# Design review of a minibinder against a DUF306 domain protein

The starting design was an 89-residue minibinder that sat against a DUF306 domain-containing protein from Paracoccaceae, using an edge strand, a helix and the loop between them.

Target sequence: MKRPLLACLILLAACQSDGPTLAQEWVLQAKGARPVTLDLREPGRAAGQAPCNRWFATVEGTLPAFRLSGIGATRMACPDLAAETAFLATLSRVTRAQVQEGMLVLEGPGGEMLQFLPKTP

Starting binder sequence: QDEEEYYENLEIVKIVQKLLQEHNPNFTVKGIVESDDYIEYDIEFITEKGKLYEFPIMFFKNDDDSPEEYYDTMEMIFDDLVEEVKELD

This is the structural model for those sequences.
């Protein structure tokens, strides 16, 4: 009897080589002293660190369609609040996502673009 | 029409207040300010040691959003805040 000891694991690797790439924590490629992050590890949910406050949202769509809805954050005062508002506003207009060579690219119809790298090497 | 609007007696305030009390009875909605682009909830929290914190929570409005989506995000915010408040107290 062939006991494909990890035959189930082989099937997972063969079928889903690109599947779990999105579901990780990402860091925005942007100027700034503080990392801006996007955590997609929990299915259907997004969370992260904006320039000042933590933010949260629901994830909708099947790639390349990607939308963040119900975007919310605490609004504690800090010097970077304008940058935070701009970041979250840009996120609210994103309609597409793709992972290219390990980079997450979010895009919107008005020319919005955000590029993220994996947080953990 | 209105750039900012205060919703003291709206059904939404009652729903949010109930959700806050279910997660932590020390959270109170003080009010809501709504504009064209966002909704702010003014939140009061009293720690177990009696220290008072006040802070806004802001949602970015989207044409397709529903009350359920704000509720889901509010739950995520409260879970995060409960952990942060434990560290302050």
């Amino acid at each position: 009897m062939k006991r494909p000891l990890l035959a189930c694991l082989i099937l997972l690797a063969a079928c889903q080589s690109d599947g779990p790439t999105l579901a990780q924590e990402w860091v925005l490629q942007a100027k700034g002293a503080r990392p801006v992050t996007l955590d997609l590890r929990e299915p259907g949910r997004a969370a992260g660190q904006a320039p000042c406050n933590r933010w949260f949202a629901t994830v909708e769509g099947t790639l390349p369609a990607f939308r963040l809805s119900g975007i919310g954050a605490t609004r504690m005062a800090c010097p970077d609040l304008a940058a935070e508002t701009a970041f979250l506003a840009t996120l609210s207009r994103v309609t597409r996502a793709q992972v290219q060579e390990g980079m997450l690219v979010l895009e919107g119809p008005g020319g919005e673009m955000l590029q993220f790298l994996p947080k953990t090497p | 029409q209105d750039e900012e609007e205060y919703y003291e007696n709206l059904e939404i305030v009652k729903i949010v207040q109930k959700l806050l009390q279910e997660h932590n009875p020390n959270f109170t909605v003080k009010g809501i300010v709504e504009s064209d682009d966002y909704i702010e909830y003014d939140i009061e929290f009293i720690t177990e040691k009696g220290k008072l914190y006040e802070f806004p929570i802001m949602f970015f409005k989207n044409d397709d959003d529903s009350p359920e989506e704000y509720y889901d995000t509010m739950e995520m915010i409260f879970d995060d805040l409960v952990e942060e408040v434990k560290e302050l107290d």

Along the strand and just before it, binder P56, M58 and F60 made backbone hydrogen bonds with target R75, A73 and I71, respectively. In the loop, binder D64 and D65 formed salt bridges with target R67. The helix laid binder T73, M76, I77 and D80 around target F56, with D80 also pairing with target R54. All structures and outcomes here are model predictions, and none has been checked by experiment.

Design 1. The mutation was E to R at position 69, in the binder's helix, where the glutamate lay near another negative charge, target E60. The design scored level with the start, which remained the running best. The arginine rested against target T58 and S69, while binder D64 lost its salt bridge. Reversing the charge was evidently not enough to help.

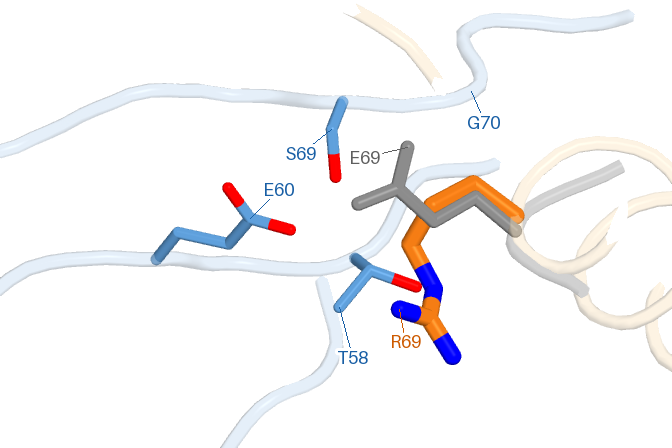
E to R at position 69, with the old side chain in gray, the new one in orange, and target T58, E60, S69 and G70 in blue. The close-ups each come from a single predicted structure, whose polar contacts are dashed; the discussion ignores those that don't recur across predictions.

Design 2. P to A at position 56 changed a loop residue that leaned on target R75 and shared a backbone hydrogen bond with it. The ranking hardly moved. Alanine kept both interactions, suggesting that neither needed the proline ring.

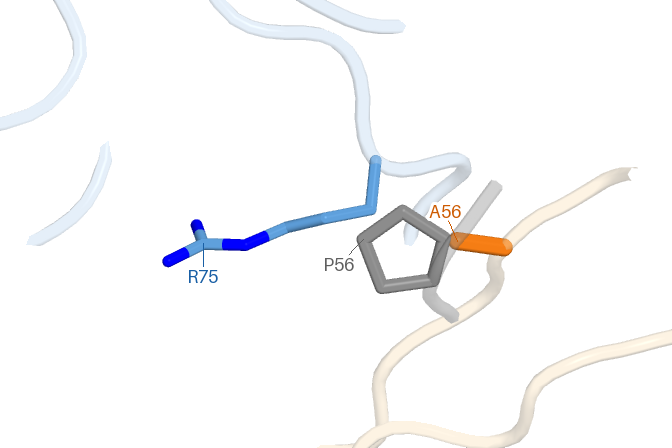
P to A at position 56, shown with target R75.

Design 3. The neighboring loop residue, which had no consistent contact with the target, went from F to N at position 55. This design ranked alongside the running best. The asparagine only grazed target T74 and M76, so the position probably contributed little to the interface with either side chain.

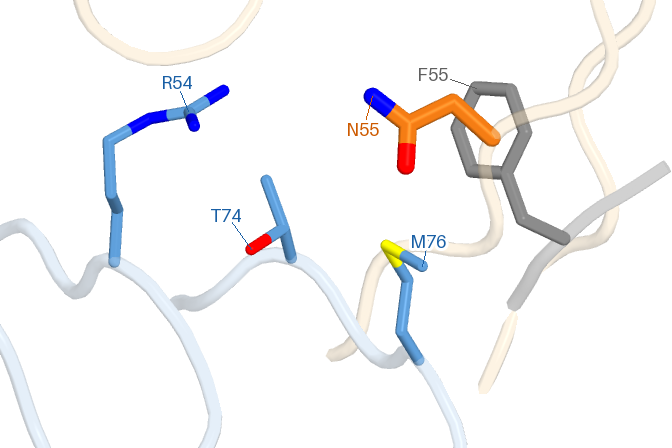
F to N at position 55, shown with target R54, T74 and M76.

Design 4. D to L at position 65 replaced a loop aspartate that formed a salt bridge with target R67 and a hydrogen bond to the backbone of target G70. It scored neither above nor below the running best to any clear degree. Leucine made no lasting contact with the target, while binder D72 came to touch target T58. The contacts did not explain why losing the polar interactions cost so little.

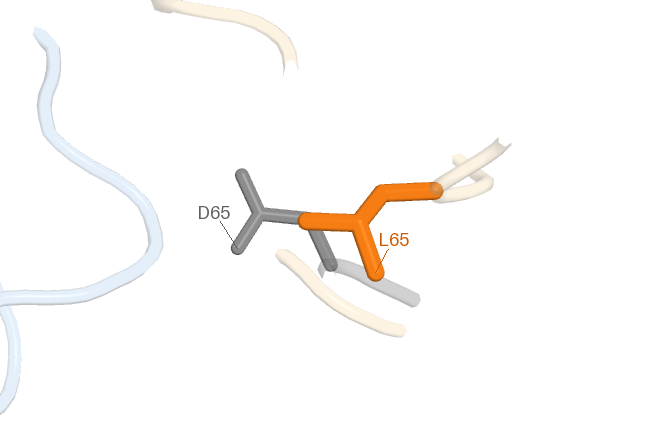
D to L at position 65, with the old binder laid onto the new pose and no target residue near enough to draw.

Design 5. In the helix, Y to Q at position 70 removed an aromatic ring that lay over target G70. The result was roughly a tie with the running best. Glutamine did not engage the target, but binder F59 now reached target G70 and may have made up for the missing ring.

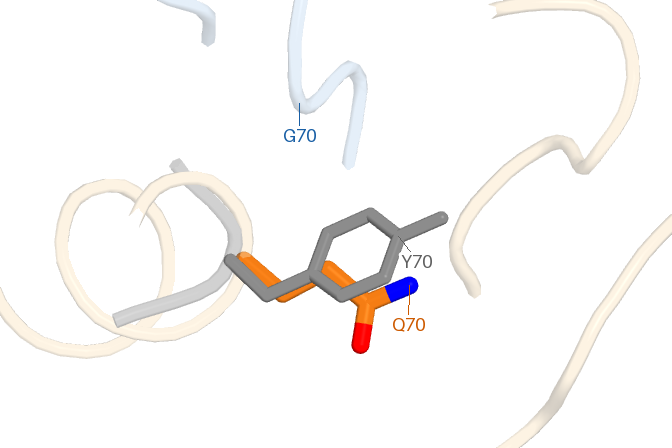
Y to Q at position 70, shown with target G70.

Design 6. I to K at position 57 altered a strand residue that only brushed target A73 and T74. The design ranked lower than the running best. Lysine brushed the same residues, but binder P56 lost its backbone hydrogen bond with target R75, among other losses, even as binder T73 gained hydrogen bonds to target T58. Isoleucine, which branches at its beta carbon, suits strands, and it may have held this edge in shape for pairing better than a flexible, charged lysine could.

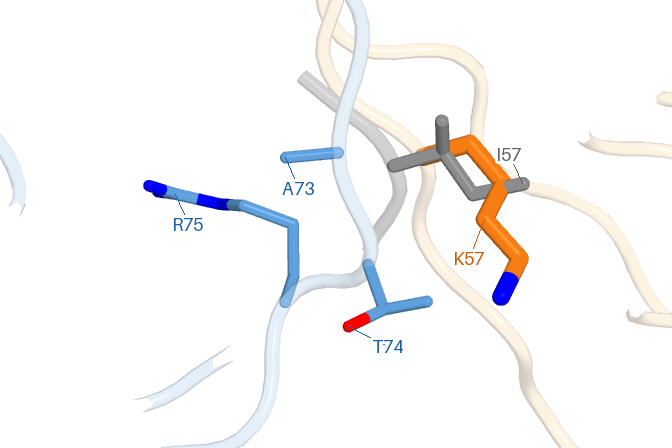
I to K at position 57, shown with target A73, T74 and R75.

Design 7. Toward the end of the helix, E to K at position 84 reversed the charge of a residue with no regular partner on the target. The design held level with the running best. The lysine sat near the positive charge of target R54, but any repulsion seemed small, perhaps because water could screen it at the rim of the interface.

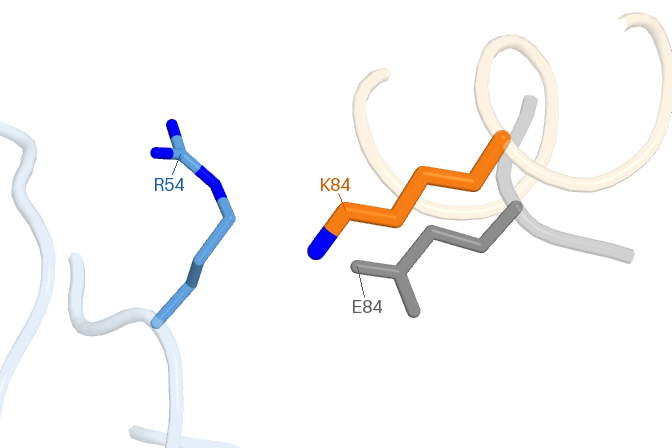
E to K at position 84, shown with target R54.

Design 8. L to E at position 81 put a charge in place of a helix leucine that touched target T74. It scored on a par with the running best. Glutamate still lay against T74, probably using the nonpolar stem of its side chain.

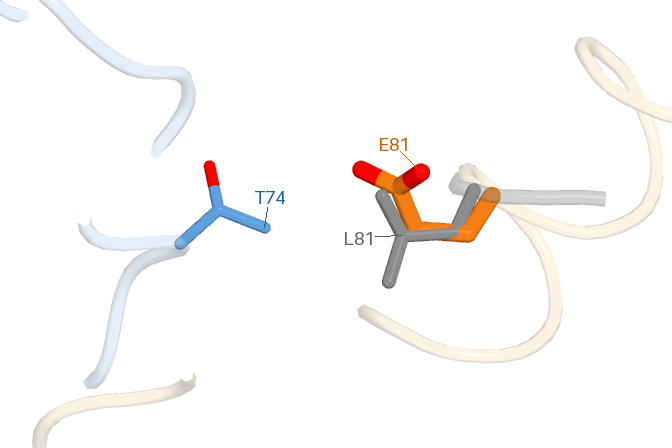
L to E at position 81, shown with target T74.

Design 9. N to R at position 62 replaced a loop asparagine that hydrogen-bonded to target R67. No clear change in rank followed. The arginine lay along target S69 and hydrogen-bonded to it and to the backbone of target L68. It also brought a positive charge near R67 and gave up the original bond, so gains and losses may have cancelled.

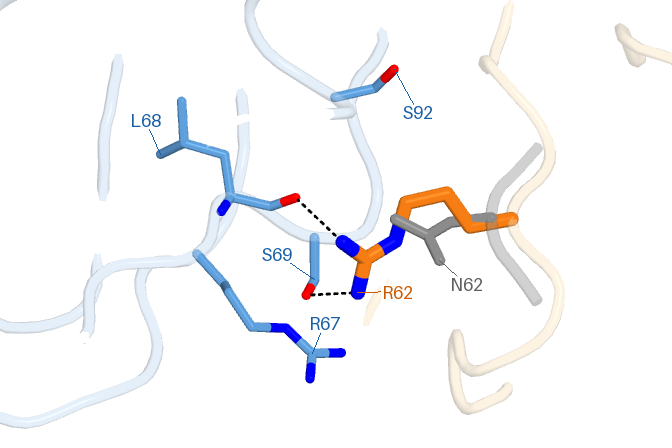
N to R at position 62, shown with target R67, L68, S69 and S92.

Design 10. The helix leucine beside target T74 was mutated from L to N at position 81. This ranked about even with the running best, still the starting design. The asparagine made only faint contact with T74. Taken with the glutamate variant, this suggested that a hydrophobic side chain mattered little here.

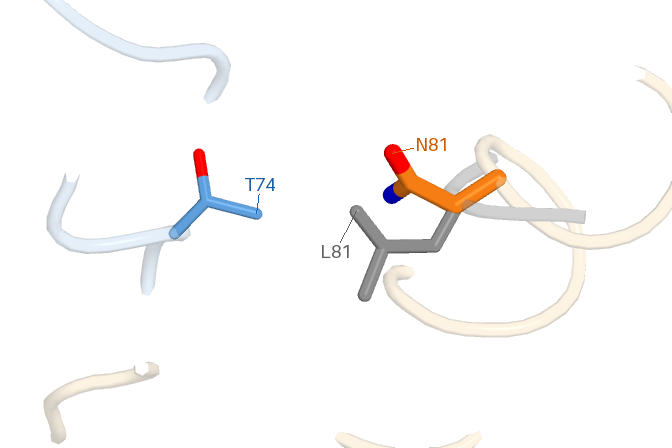
L to N at position 81, shown with target T74.

Design 11. M to I at position 58 changed the strand residue that paired with the backbone of target A73 and rested against target R75. The design scored above the start and became the running best. Isoleucine kept those interactions and also fitted closely against A73. Elsewhere, binder E69 took over from binder D64 in a salt bridge with target R67. The branched side chain probably steadied the strand and filled the space beside A73 better than flexible methionine.

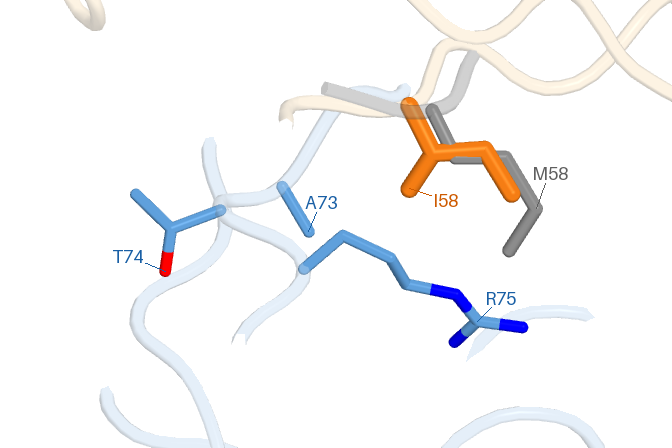
M to I at position 58, shown with target A73, T74 and R75.

Design 12. With I58 carried forward, the next mutation was E to S at position 69. In the running best, this helix glutamate touched target T58 and S69, bonded to T58 through its backbone, and paired with target R67 while lying near target E60. The design ranked higher and became the new running best. Serine kept the contacts with target T58 and S69, gave up the salt bridge, and added a hydrogen bond to the backbone of target G70. Arginine had also removed the negative charge near E60 without benefit, so serine's small size and new bond were the likelier reasons, although arginine was tried before I58 was present.

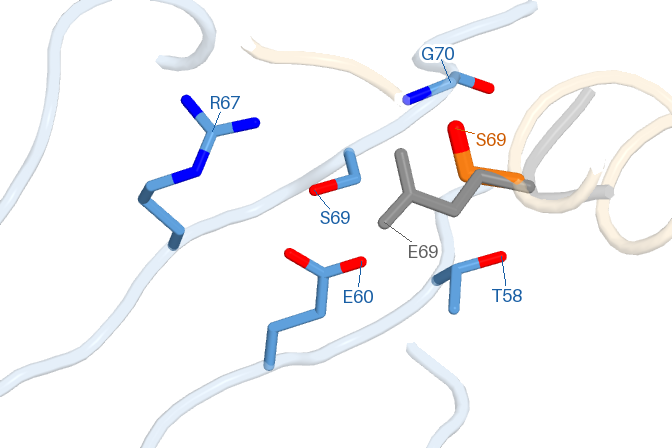
E to S at position 69, shown with target T58, E60, R67, S69 and G70.

Design 13. On the binder carrying I58 and S69, F to L at position 60 shrank a strand residue that paired with the backbone of target I71 and touched target L88. Its rank was essentially that of the running best. Leucine preserved both interactions, so a smaller hydrophobic side chain appeared sufficient.

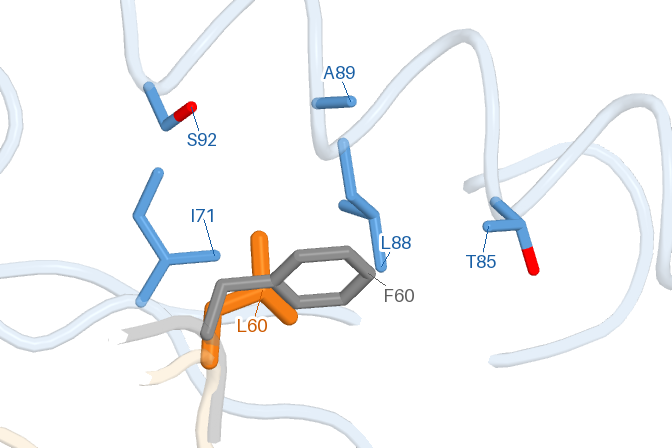
F to L at position 60, shown with target I71, T85, L88, A89 and S92.

Design 14. I to L at position 77 reshaped a helix residue nestled against target F56, G72 and A73. The two designs scored about equally. Leucine kept F56 and A73 but lost G72, while binder T73 reached target A57. The patch seemed to accept either shape of nonpolar side chain.

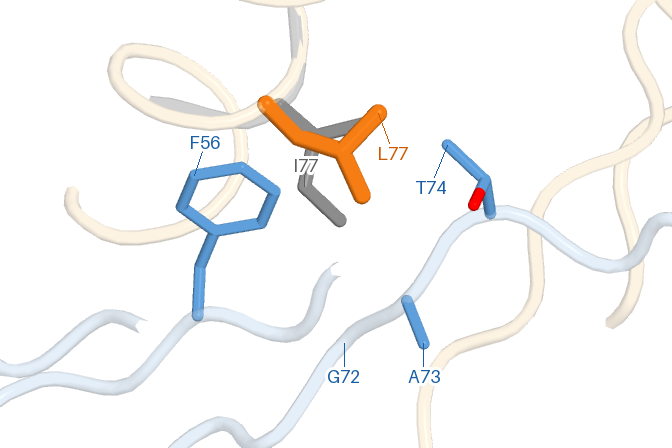
I to L at position 77, shown with target F56, G72, A73 and T74.

Design 15. D to V at position 65 replaced the loop aspartate, which at this stage paired with target R67, touched target S69 and hydrogen-bonded to the backbone of target G70. The design scored far below the running best. Valine merely skimmed G70. Binder S69 and Y70 lost their interactions with that glycine, and binder T73 lost a hydrogen bond to target T58, although binder D64 regained its salt bridge. The aspartate may have helped seat the start of the helix, yet leucine had replaced it without cost in the starting design. Either valine's branching suited the loop poorly or the aspartate mattered more once I58 and S69 were present, and these designs could not separate the two explanations.

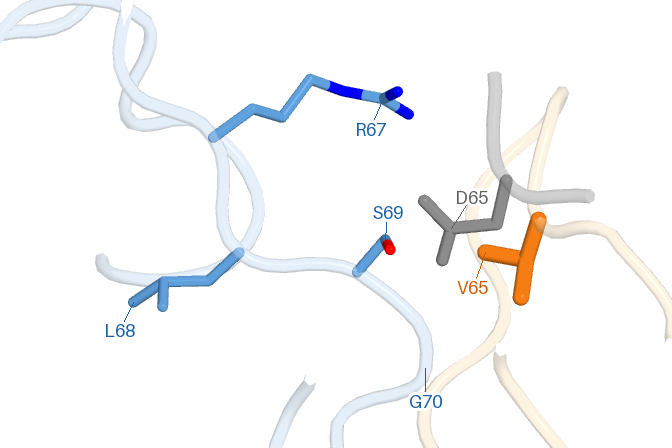
D to V at position 65, shown with target R67, L68, S69 and G70.

Design 16. D to L at position 64 changed the adjacent loop aspartate, by then only in glancing contact with target R67. It ranked level with the running best, which stayed in place. Leucine was just as loosely engaged, suggesting that the charge at this position added little.

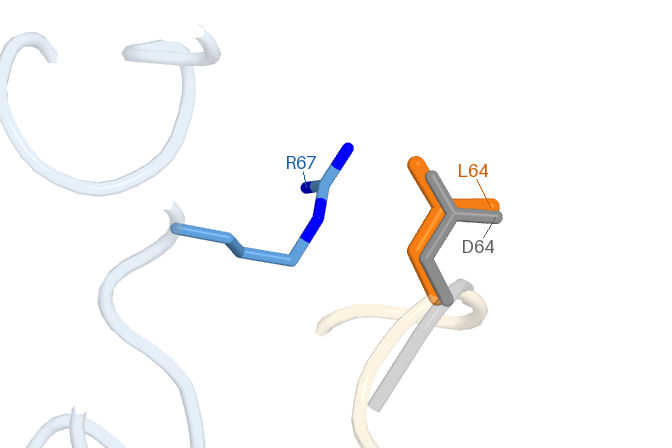
D to L at position 64, shown with target R67.

The best design overall was design 12, which combined M to I at position 58 with E to S at position 69. It ranked far higher than the start, and its interface was predicted with confidence.

Final binder sequence: QDEEEYYENLEIVKIVQKLLQEHNPNFTVKGIVESDDYIEYDIEFITEKGKLYEFPIIFFKNDDDSPESYYDTMEMIFDDLVEEVKELD

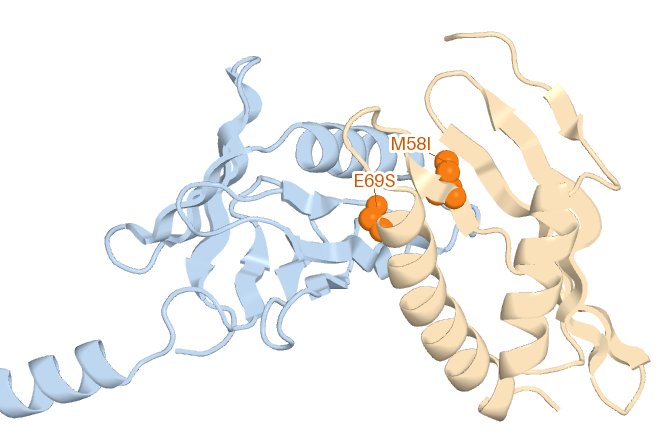
The whole final complex, with the target in pale blue, the binder in pale orange, and the mutated side chains I58 and S69 as orange spheres.

The predictions favored a binder that paired a strand with the backbone of target I71, A73 and R75 and laid a helix across target F56. On the strand, they preferred isoleucine to methionine at binder position 58 and to lysine at position 57, even though that residue hardly met the target. Position 60 accepted either phenylalanine or leucine against target L88. On the helix, they favored a small, hydrogen-bonding serine at position 69, reaching the backbone of target G70 along with binder D65, and allowed isoleucine or leucine at position 77. Binder T73, M76 and D80 also carried the modelled interface, offering hydrogen bonds, nonpolar surface and a negative charge for target R54, respectively, but they were never varied.

The changes to avoid, by these predictions, were lysine at binder position 57 and valine in place of the aspartate at position 65, both of which disturbed hydrogen bonds beyond the mutated residue. The substitutions tried at binder positions 55, 56, 62, 64, 70, 81 and 84 made little difference. The predicted gains came from compact side chains that fitted close to the target's exposed backbone.